# Designing a minibinder for a TetR family regulator

An arginine at the end of a helix stands out in this site, offering a binder both its charged side chain and its backbone. It belongs to the target, a TetR family transcriptional regulator from Gammaproteobacteria.

Target sequence: MARKPTEERREEIVQALLALAAERGASNVSTQAIADRVGIAQPTIFRHFPTRDAIFRAALDSIGRKLLDVLTPILSGRGPADTRLRKLLTRQLRFISRRKGLPRLIFSERLHLEDPELKVVVRSIMDRYTSRLETLLQEGTGQGCFRQDLEAAETARLIVAMIQGLVMRWSLSDFEFPLDQQGEVLWRLLEPALLAQPTRSPSAPGPHQHSFG

Starting minibinder, 93 residues: SVDLLISFTQELMDATQELIDDLEDAGNPKDKDTIKQLKKILKSLEVILKILPAIDAAIGQGVHSDDQDMKIRMFYNQVKSYQVTVANFARAR

Backbone model:
Amino acid sequence: MARKPTEERREEIVQALLALAAERGASNVSTQAIADRVGIAQPTIFRHFPTRDAIFRAALDSIGRKLLDVLTPILSGRGPADTRLRKLLTRQLRFISRRKGLPRLIFSERLHLEDPELKVVVRSIMDRYTSRLETLLQEGTGQGCFRQDLEAAETARLIVAMIQGLVMRWSLSDFEFPLDQQGEVLWRLLEPALLAQPTRSPSAPGPHQHSFG
Amino acid sequence: SVDLLISFTQELMDATQELIDDLEDAGNPKDKDTIKQLKKILKSLEVILKILPAIDAAIGQGVHSDDQDMKIRMFYNQVKSYQVTVANFARAR
């Protein structure tokens, strides 16, 4: 049998792990199960990855890079930051909605507690995304789209927390609600909290409409 | 392998959705039929993505045949054909 290029073989192994994690949970995925899924001998796995946990780390890194490829045109693009933030939220949750293995991997507490390097990988991905989101929020403040008193770092962390909570609940419910639709819902919640007032309101009777009666 | 085809399908769905979003944001009435075709492709890819894991699981349980290999090749060719179509729409932009 002809050997495959190292990069292709590594990607096959990673995709097999993700499929098995979606089917049976990350804790129940052995290197033998991965080798069987790929159609190779188990020792061939170890030529590419010295441990099972190295495969998990590679899978998270691969998905993280693919997510950034999808989001980079938005993060590096032109135009109003509020429109770009809306797109960011919707594309991110659509991306995740197609990859059921991802939440089963990132929310596996046993793996995080047993593998400090996996924890570093997950933290690195989260920090990079949060930093890019913070920058987008700062751009929006500079453009006048967002409130001038917006605390960009804190707001970015809260948005990330809300996304994580949605994805966790989606996984725990065995994927029972349409995660791909939640980006727009999240935007509608965030919009009134983030946007700058377009102009000062004149002194008009606003909230006291019941003064006639 | 089936897992690689799943990954390719996921990536094509991402790219197709991005193109739909960009065309809708542009709001050009001339893109209406293109958007409709892209949404149809996306729906077909969703169906393929639902079917492939079942085939993958069957192979993992030792149920592997030439008929399954032909099905996998058929889906690969179909996804590749959609990739070409989506790329052509992206270039026409």

That arginine is R98, and the binder's first helix runs past it. Each trial alters the running best, which at first is the starting design. All structures and binding outcomes here are computed by a model, not measured.

## Trial 1: E11V+D14A+D21L

On helix 1, binder E11 forms a salt bridge with target K66. Binder D14 pairs with target R98 and R99 while touching V70 and F95, and binder D21 pairs with target R91 and R94. What if all three become nonpolar?

Prediction: Computed binding goes down. The variant cannot be placed reliably, so its contacts are unknown, but losing acids that face a basic surface is a likely cause.

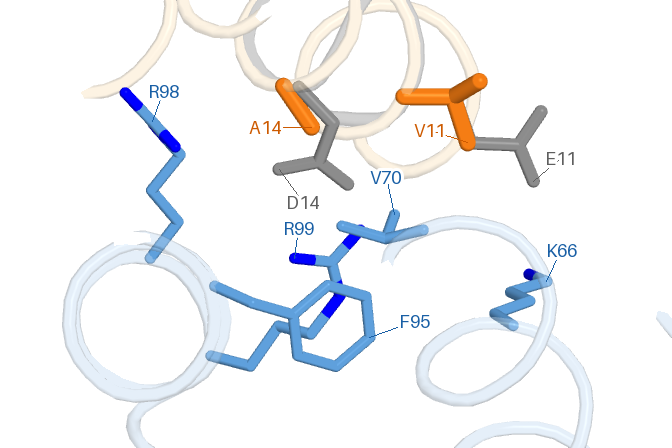
D14A and E11V overlaid on the earlier pose, with old side chains gray, new ones orange, and target K66, V70, F95, R98 and R99 blue. Here and below, any dashes link polar atoms that lie close in one sampled model; some don't hold up in repeat predictions, and the text doesn't count them.

## Trial 2: D3T+Q17K

Also on helix 1, binder D3 rests against target Q15, and binder Q17 against target R94. How do threonine and lysine fare?

Prediction: The pair scores below the running best, and its position on the target is uncertain. Lysine may be repelled by target R94, though the two changes are not separated.

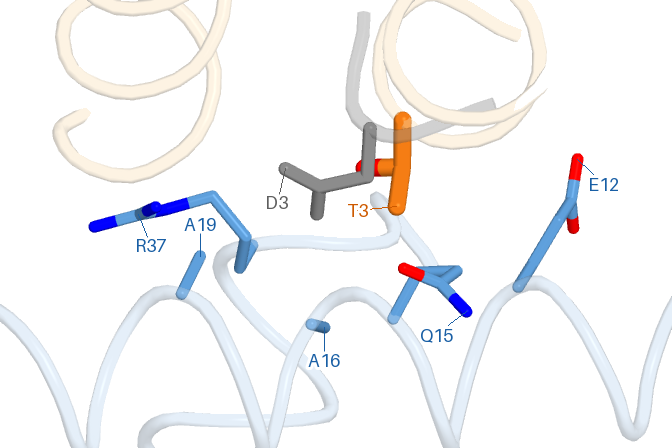
D3T with target E12, Q15, A16, A19 and R37.

## Trial 3: E11D

Binder E11 lies against target K66 and pairs with its charge. Does shortening this acid by one carbon matter?

Prediction: The modelled interaction gets much stronger, and E11D is carried forward. Aspartate keeps the bridge to target K66 and adds one to R99. In this background, the shorter chain probably holds its charge where both can share it.

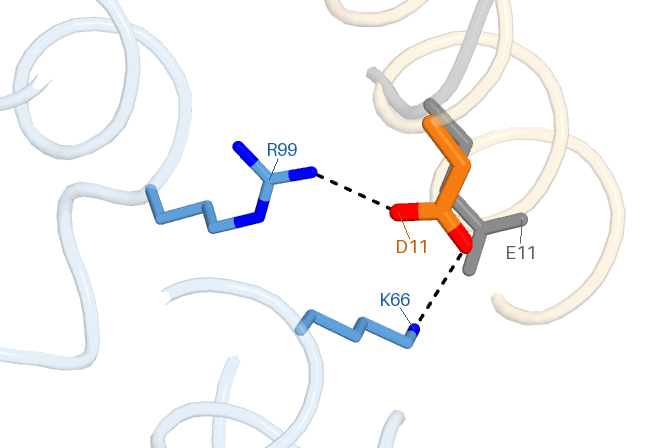
E11D with target K66 and R99.

## Trial 4: L4R

Binder L4, early in helix 1, sits against the target glutamates E8, E11 and E12. What does arginine do here?

Prediction: The change is predicted to be damaging. Arginine touches the same residues and forms salt bridges with target E8 and E11, so the contacts alone do not explain the result. Exposed charge pairs may not repay the cost of ordering a flexible side chain.

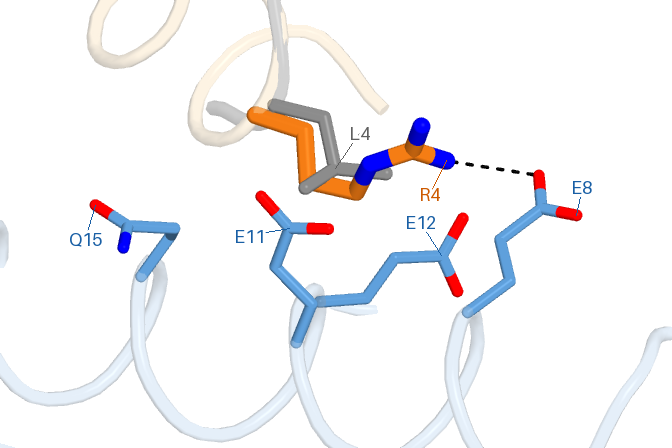
L4R with target E8, E11, E12 and Q15.

## Trial 5: S7L+E18L+D22W

Along helix 1, binder S7 touches target Q15 and hydrogen bonds to K66. Binder E18 lies against target V70 and R91, with a backbone hydrogen bond to the latter, and binder D22 pairs with that same arginine. What follows when all three turn hydrophobic?

Prediction: Computed binding goes down sharply, and no dependable bound structure emerges. Added bulk and lost polar contacts could both contribute.

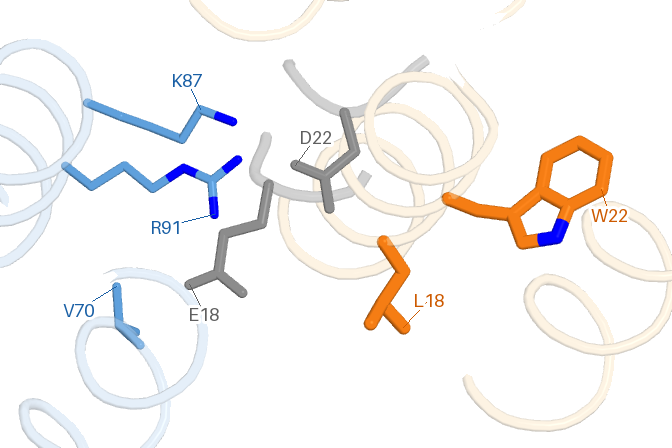
E18L and D22W overlaid on the earlier pose, with target V70, K87 and R91.

## Trial 6: D11L+L42F

Binder D11 bridges target K66 and R99, while binder L42, on helix 2, only grazes target R98. How do leucine and phenylalanine compare?

Prediction: The variant scores far below the running best, with its placement unresolved. Leucine cannot form the salt bridges of aspartate, which makes D11L the likelier cause, although L42F is not tested alone.

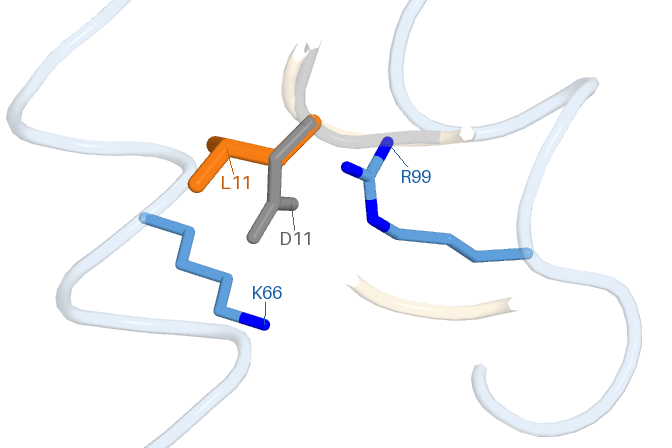
D11L overlaid on the earlier pose, with target K66 and R99.

## Trial 7: L4I+M13I+I41E

Binder L4 meets target E8, E11 and E12, and binder M13, midway along helix 1, leans on target R98. Binder I41, on helix 2, has no lasting target contact. What comes of two isoleucines and a glutamate?

Prediction: Together they are predicted to destabilize the complex. Binder I4 trades target E8 for Q15, binder I13 stays on target R98, and binder E41 remains off the interface. Binder S7 gains a hydrogen bond to target Q15. These contacts offer no clear explanation, though isoleucine, which branches near the backbone, may suit the helix less well.

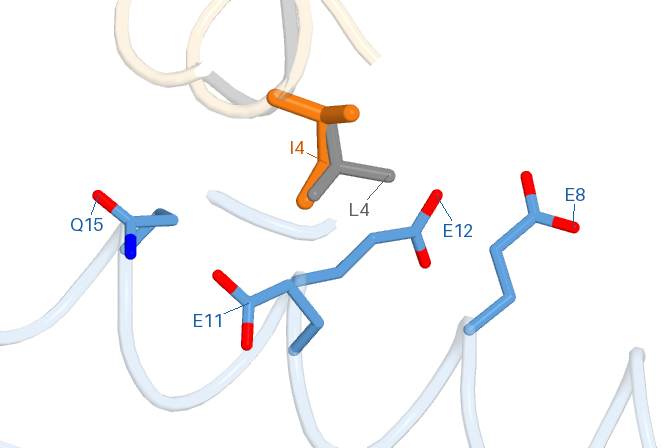
L4I with target E8, E11, E12 and Q15.

## Trial 8: Q10M+Q17V

Binder Q10, on helix 1, touches target R98 and R99 and hydrogen bonds to the R98 backbone. Binder Q17 rests on target R94. What if both amides give way to nonpolar groups?

Prediction: The changes are predicted to be tolerated, with no clear gain, and are not kept. Both new residues touch the same arginines. The bond to the target backbone disappears while binder S7 gains one to target Q15, possibly offsetting the loss.

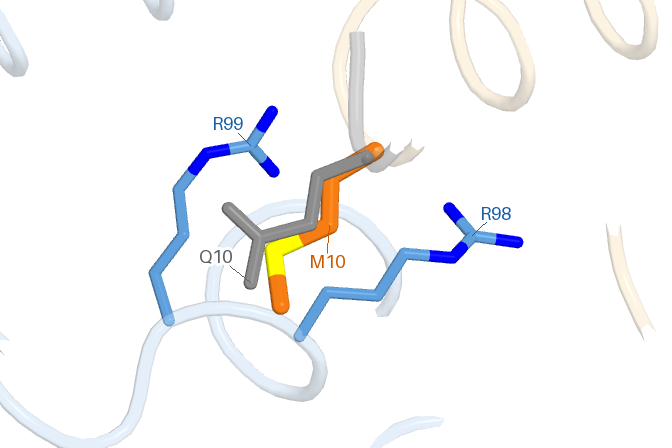
Q10M with target R98 and R99.

## Trial 9: D3Y+Q10Y

In the running best, binder D3 touches target Q15 and pairs with R37. Binder Q10 meets target R99 and R98, including the latter's backbone. How does tyrosine fare at both positions?

Prediction: The modelled interaction gets weaker. Binder Y3 spreads over target Q15, A16, A19 and R37 without the salt bridge, and binder Y10 retains only its packing against target R98. The rings may fit less comfortably, but neither can be singled out.

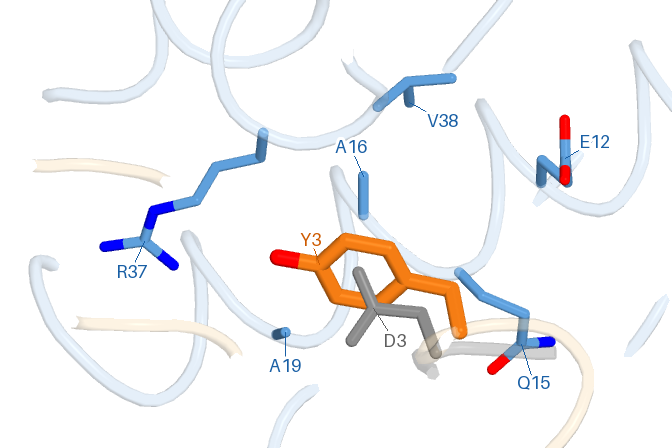
D3Y with target E12, Q15, A16, A19, R37 and V38.

## Trial 10: Q17W

Binder Q17 lies alongside target R94. What happens with the much larger tryptophan?

Prediction: Computed binding stays about level, so glutamine remains. Tryptophan also rests on target R94 and finds no new partner, suggesting that this position has room for bulk but gains little from it.

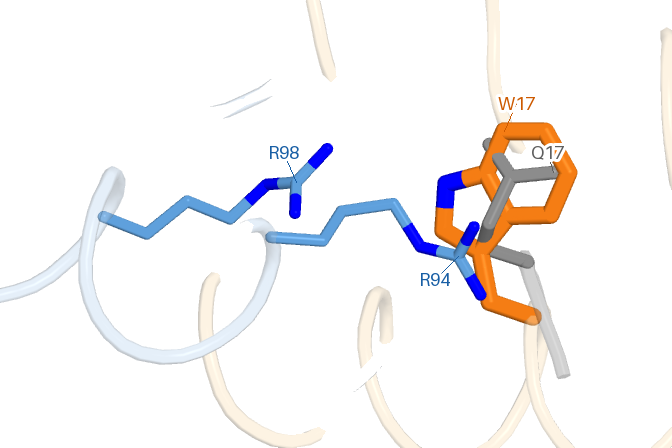
Q17W with target R94 and R98.

## Trial 11: E18D

Binder E18 contacts target V70 and R91, with a backbone hydrogen bond to R91. How does the shorter acid compare?

Prediction: E18D is predicted to stabilize the complex greatly and joins the running best. Aspartate leaves target V70, keeps the R91 contacts and forms salt bridges with R91 and R94. The shorter chain seems to aim its charge more directly at these arginines.

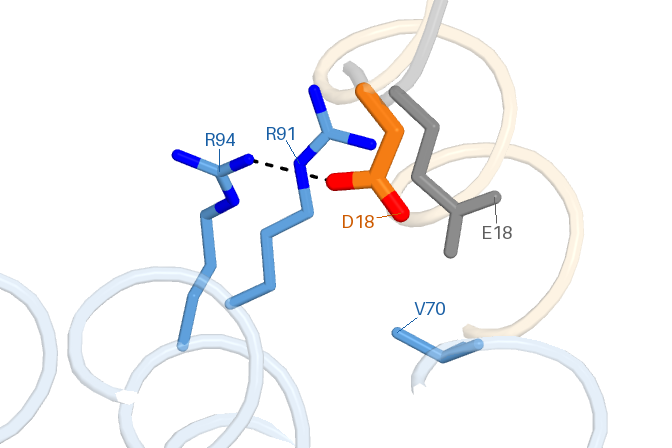
E18D with target V70, R91 and R94.

## Trial 12: D18Y

Binder D18 now pairs with target R91 and R94. What does an aromatic ring do in its place?

Prediction: Tyrosine scores below aspartate. It touches target V70 and R91 and hydrogen bonds to the R91 backbone, but the salt bridges vanish, and binder D14 loses contact with target F95. The ring probably gives up charge pairing while also disturbing the nearby fit.

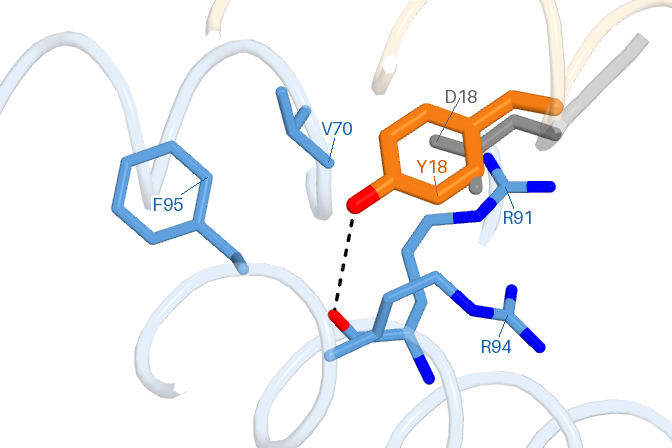
D18Y with target V70, R91, R94 and F95.

## Trial 13: Q17M+D18L+D21E

Target R94 is touched by binder Q17 and paired with binder D18 and D21, and D18 also bridges to target R91. What results from methionine, leucine and a longer acid?

Prediction: This combination is predicted to be damaging. Binder M17 stays on target R94, binder L18 meets target V70 and R91, and binder E21 bridges target R91 and R94. Binder D22 loses a salt bridge to target K87. As with tyrosine, a bulky uncharged residue at position 18 may be a poor trade, though the other changes could share the blame.

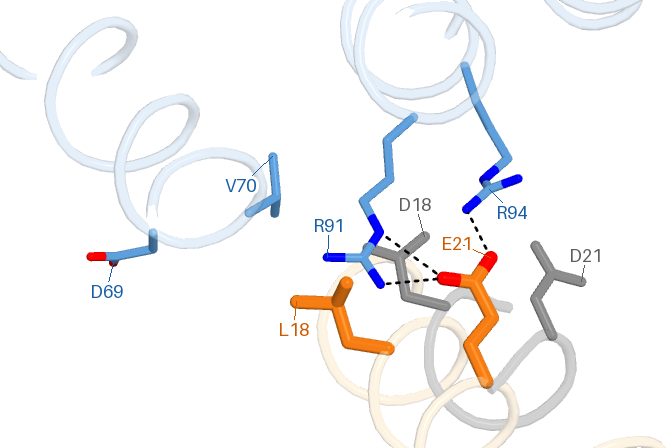
D18L and D21E with target D69, V70, R91 and R94.

## Trial 14: S7Y

Binder S7 sits against target Q15 and hydrogen bonds to K66. What if its hydroxyl is carried on a ring instead?

Prediction: The modelled interaction gets much weaker. Tyrosine touches target E11 and Q15 but makes no bond to K66, and binder D11 loses its bridge to target R99. A large residue here probably shifts the helix, which would also fit the result of the variant containing S7L.

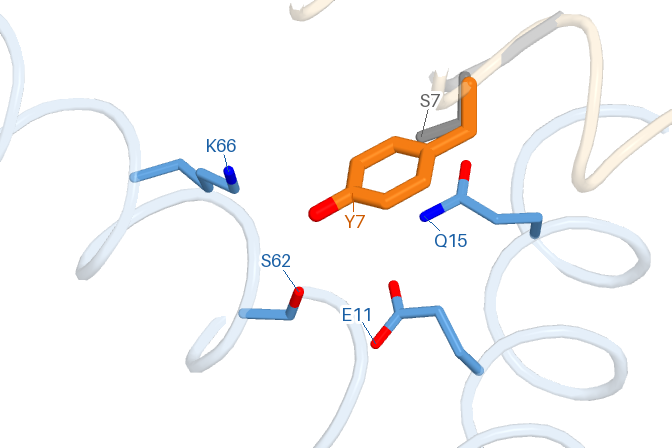
S7Y with target E11, Q15, S62 and K66.

## Trial 15: F8D+Q17D

Binder F8, on helix 1, makes no consistent contact with the target, while binder Q17 touches target R94. What is the effect of aspartate at both?

Prediction: Computed binding goes up, and both changes are kept. Binder D8 forms a salt bridge with R3 in a target loop. Binder D17 stays against target R94 and now pairs with it and R98. Each acid plausibly helps by meeting a positive charge, but their shares are unknown.

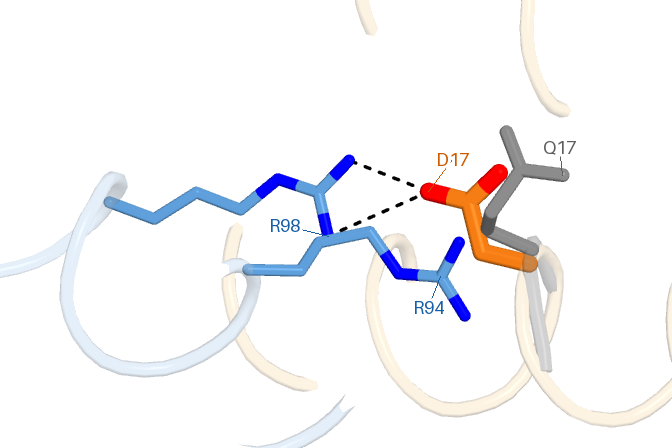
Q17D with target R94 and R98.

## Trial 16: D3L+D18S+D56S

Binder D3 touches target Q15, A16 and R37, and both it and binder D56, on helix 2, pair with that arginine. Binder D18 bridges target R91 and R94. What happens when all three acids are replaced?

Prediction: The set is predicted to be advantageous and becomes the running best. Binder L3 lies against target Q15, A16, R37 and now V38. Binder S18 hydrogen bonds to target R91, and binder S56 only brushes target R37.

Elsewhere, binder S1 swaps its packing and backbone bond with target E12 for a different hydrogen bond to it. Binder S7 moves a hydrogen bond from target Q15 to target E11, and binder Q10 regains target R99. Nonpolar packing by leucine may outweigh the lost bridges while the small serine preserves a polar link, but no change is isolated.

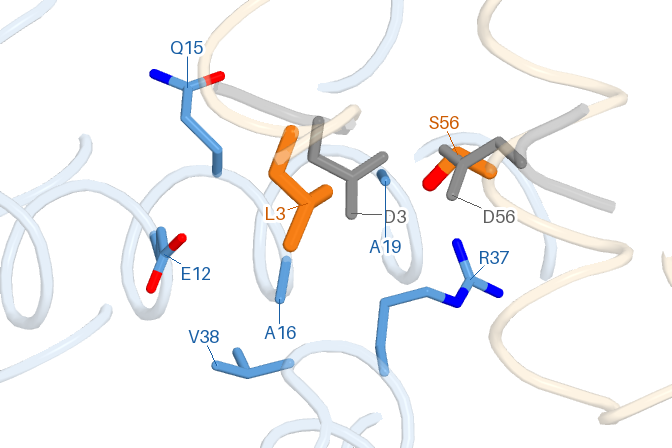
D3L and D56S with target E12, Q15, A16, A19, R37 and V38.

## Trial 17: S56A

Binder S56 has only a glancing contact with target R37. Does removing its hydroxyl matter?

Prediction: Alanine scores about level with serine, which stays. It skims target R37 in the same way, while binder L3 picks up target E12 and binder S7 settles against target E11. The hydroxyl appears to contribute little.

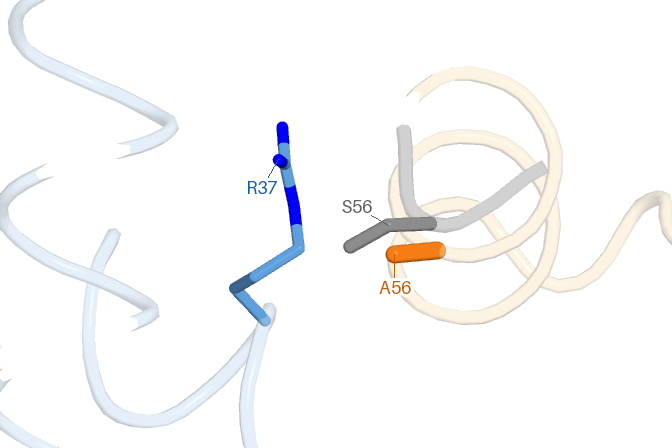
S56A with target R37.

## Trial 18: D11E

Binder D11 pairs with target K66 and R99, close to the like charge of target E11. What does returning to glutamate do?

Prediction: The reversal is predicted to be tolerated, with essentially no difference, and aspartate is retained. Glutamate remains near target E11 and keeps the K66 bridge but loses R99, while binder L3 gains target E12. The contacts do not explain the contrast with trial 3. Perhaps the changes adopted since then make this bridge to R99 less important.

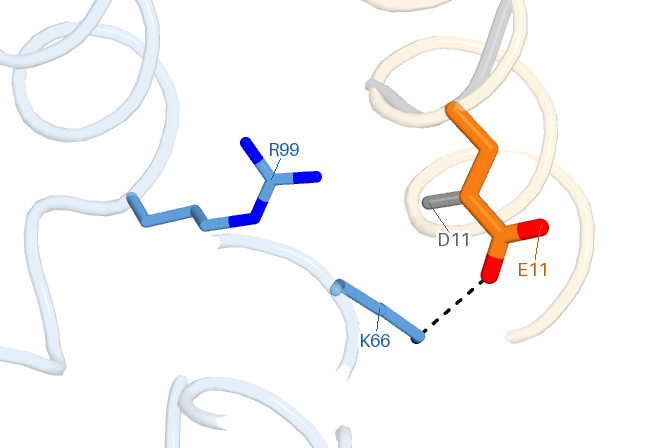
D11E with target K66 and R99.

## The resulting design

The overall best is the design from trial 16, carrying D3L+F8D+E11D+Q17D+E18S+D56S relative to the start. It scores far above the starting design, and its interface is predicted with confidence.

Final sequence: SVLLLISDTQDLMDATDSLIDDLEDAGNPKDKDTIKQLKKILKSLEVILKILPAISAAIGQGVHSDDQDMKIRMFYNQVKSYQVTVANFARAR

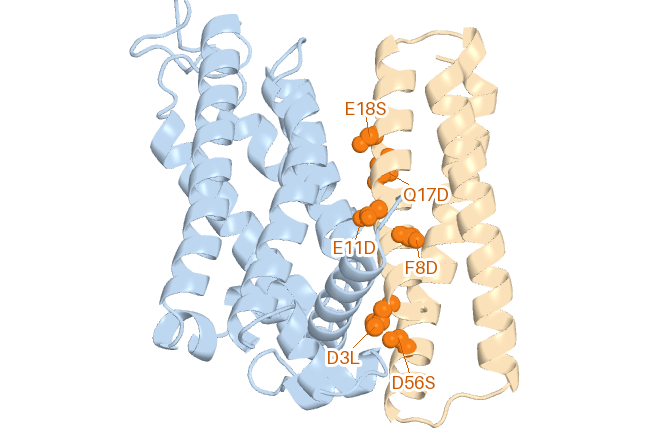
The whole final complex, with the target pale blue, the binder pale orange and side chains that differ from the start as orange spheres.

## What this target wants from a binder

The predictions favor a helix that presents acids to the target's lysines and arginines. Binder D11 meets target K66 and R99, binder D14 meets target R98 and R99, and binder D17 meets target R91, R94 and R98. Binder D8, D21 and D25 extend the row to target R3, R91 and K87, respectively. Reach matters as well as charge: aspartate scores far above glutamate at binder positions 11 and 18 when first introduced, although the preference at 11 fades in the final background.

Among the other binder positions, the predictions favor leucine at 4, a small serine at 7 and a short polar residue at 18. Leucine at 3 and serine at 18 are supported only as part of a combination. Position 17 accepts varied shapes, but its only predicted gain comes with an acid, alongside F8D. Position 56 takes serine or alanine about equally.

The predictions argue against bulk at binder positions 7 and 18, arginine at 4 and, on the evidence of combined changes, nonpolar replacements for the central acids. A new salt bridge does not guarantee stronger computed binding, so each change needs judging in the design that will carry it.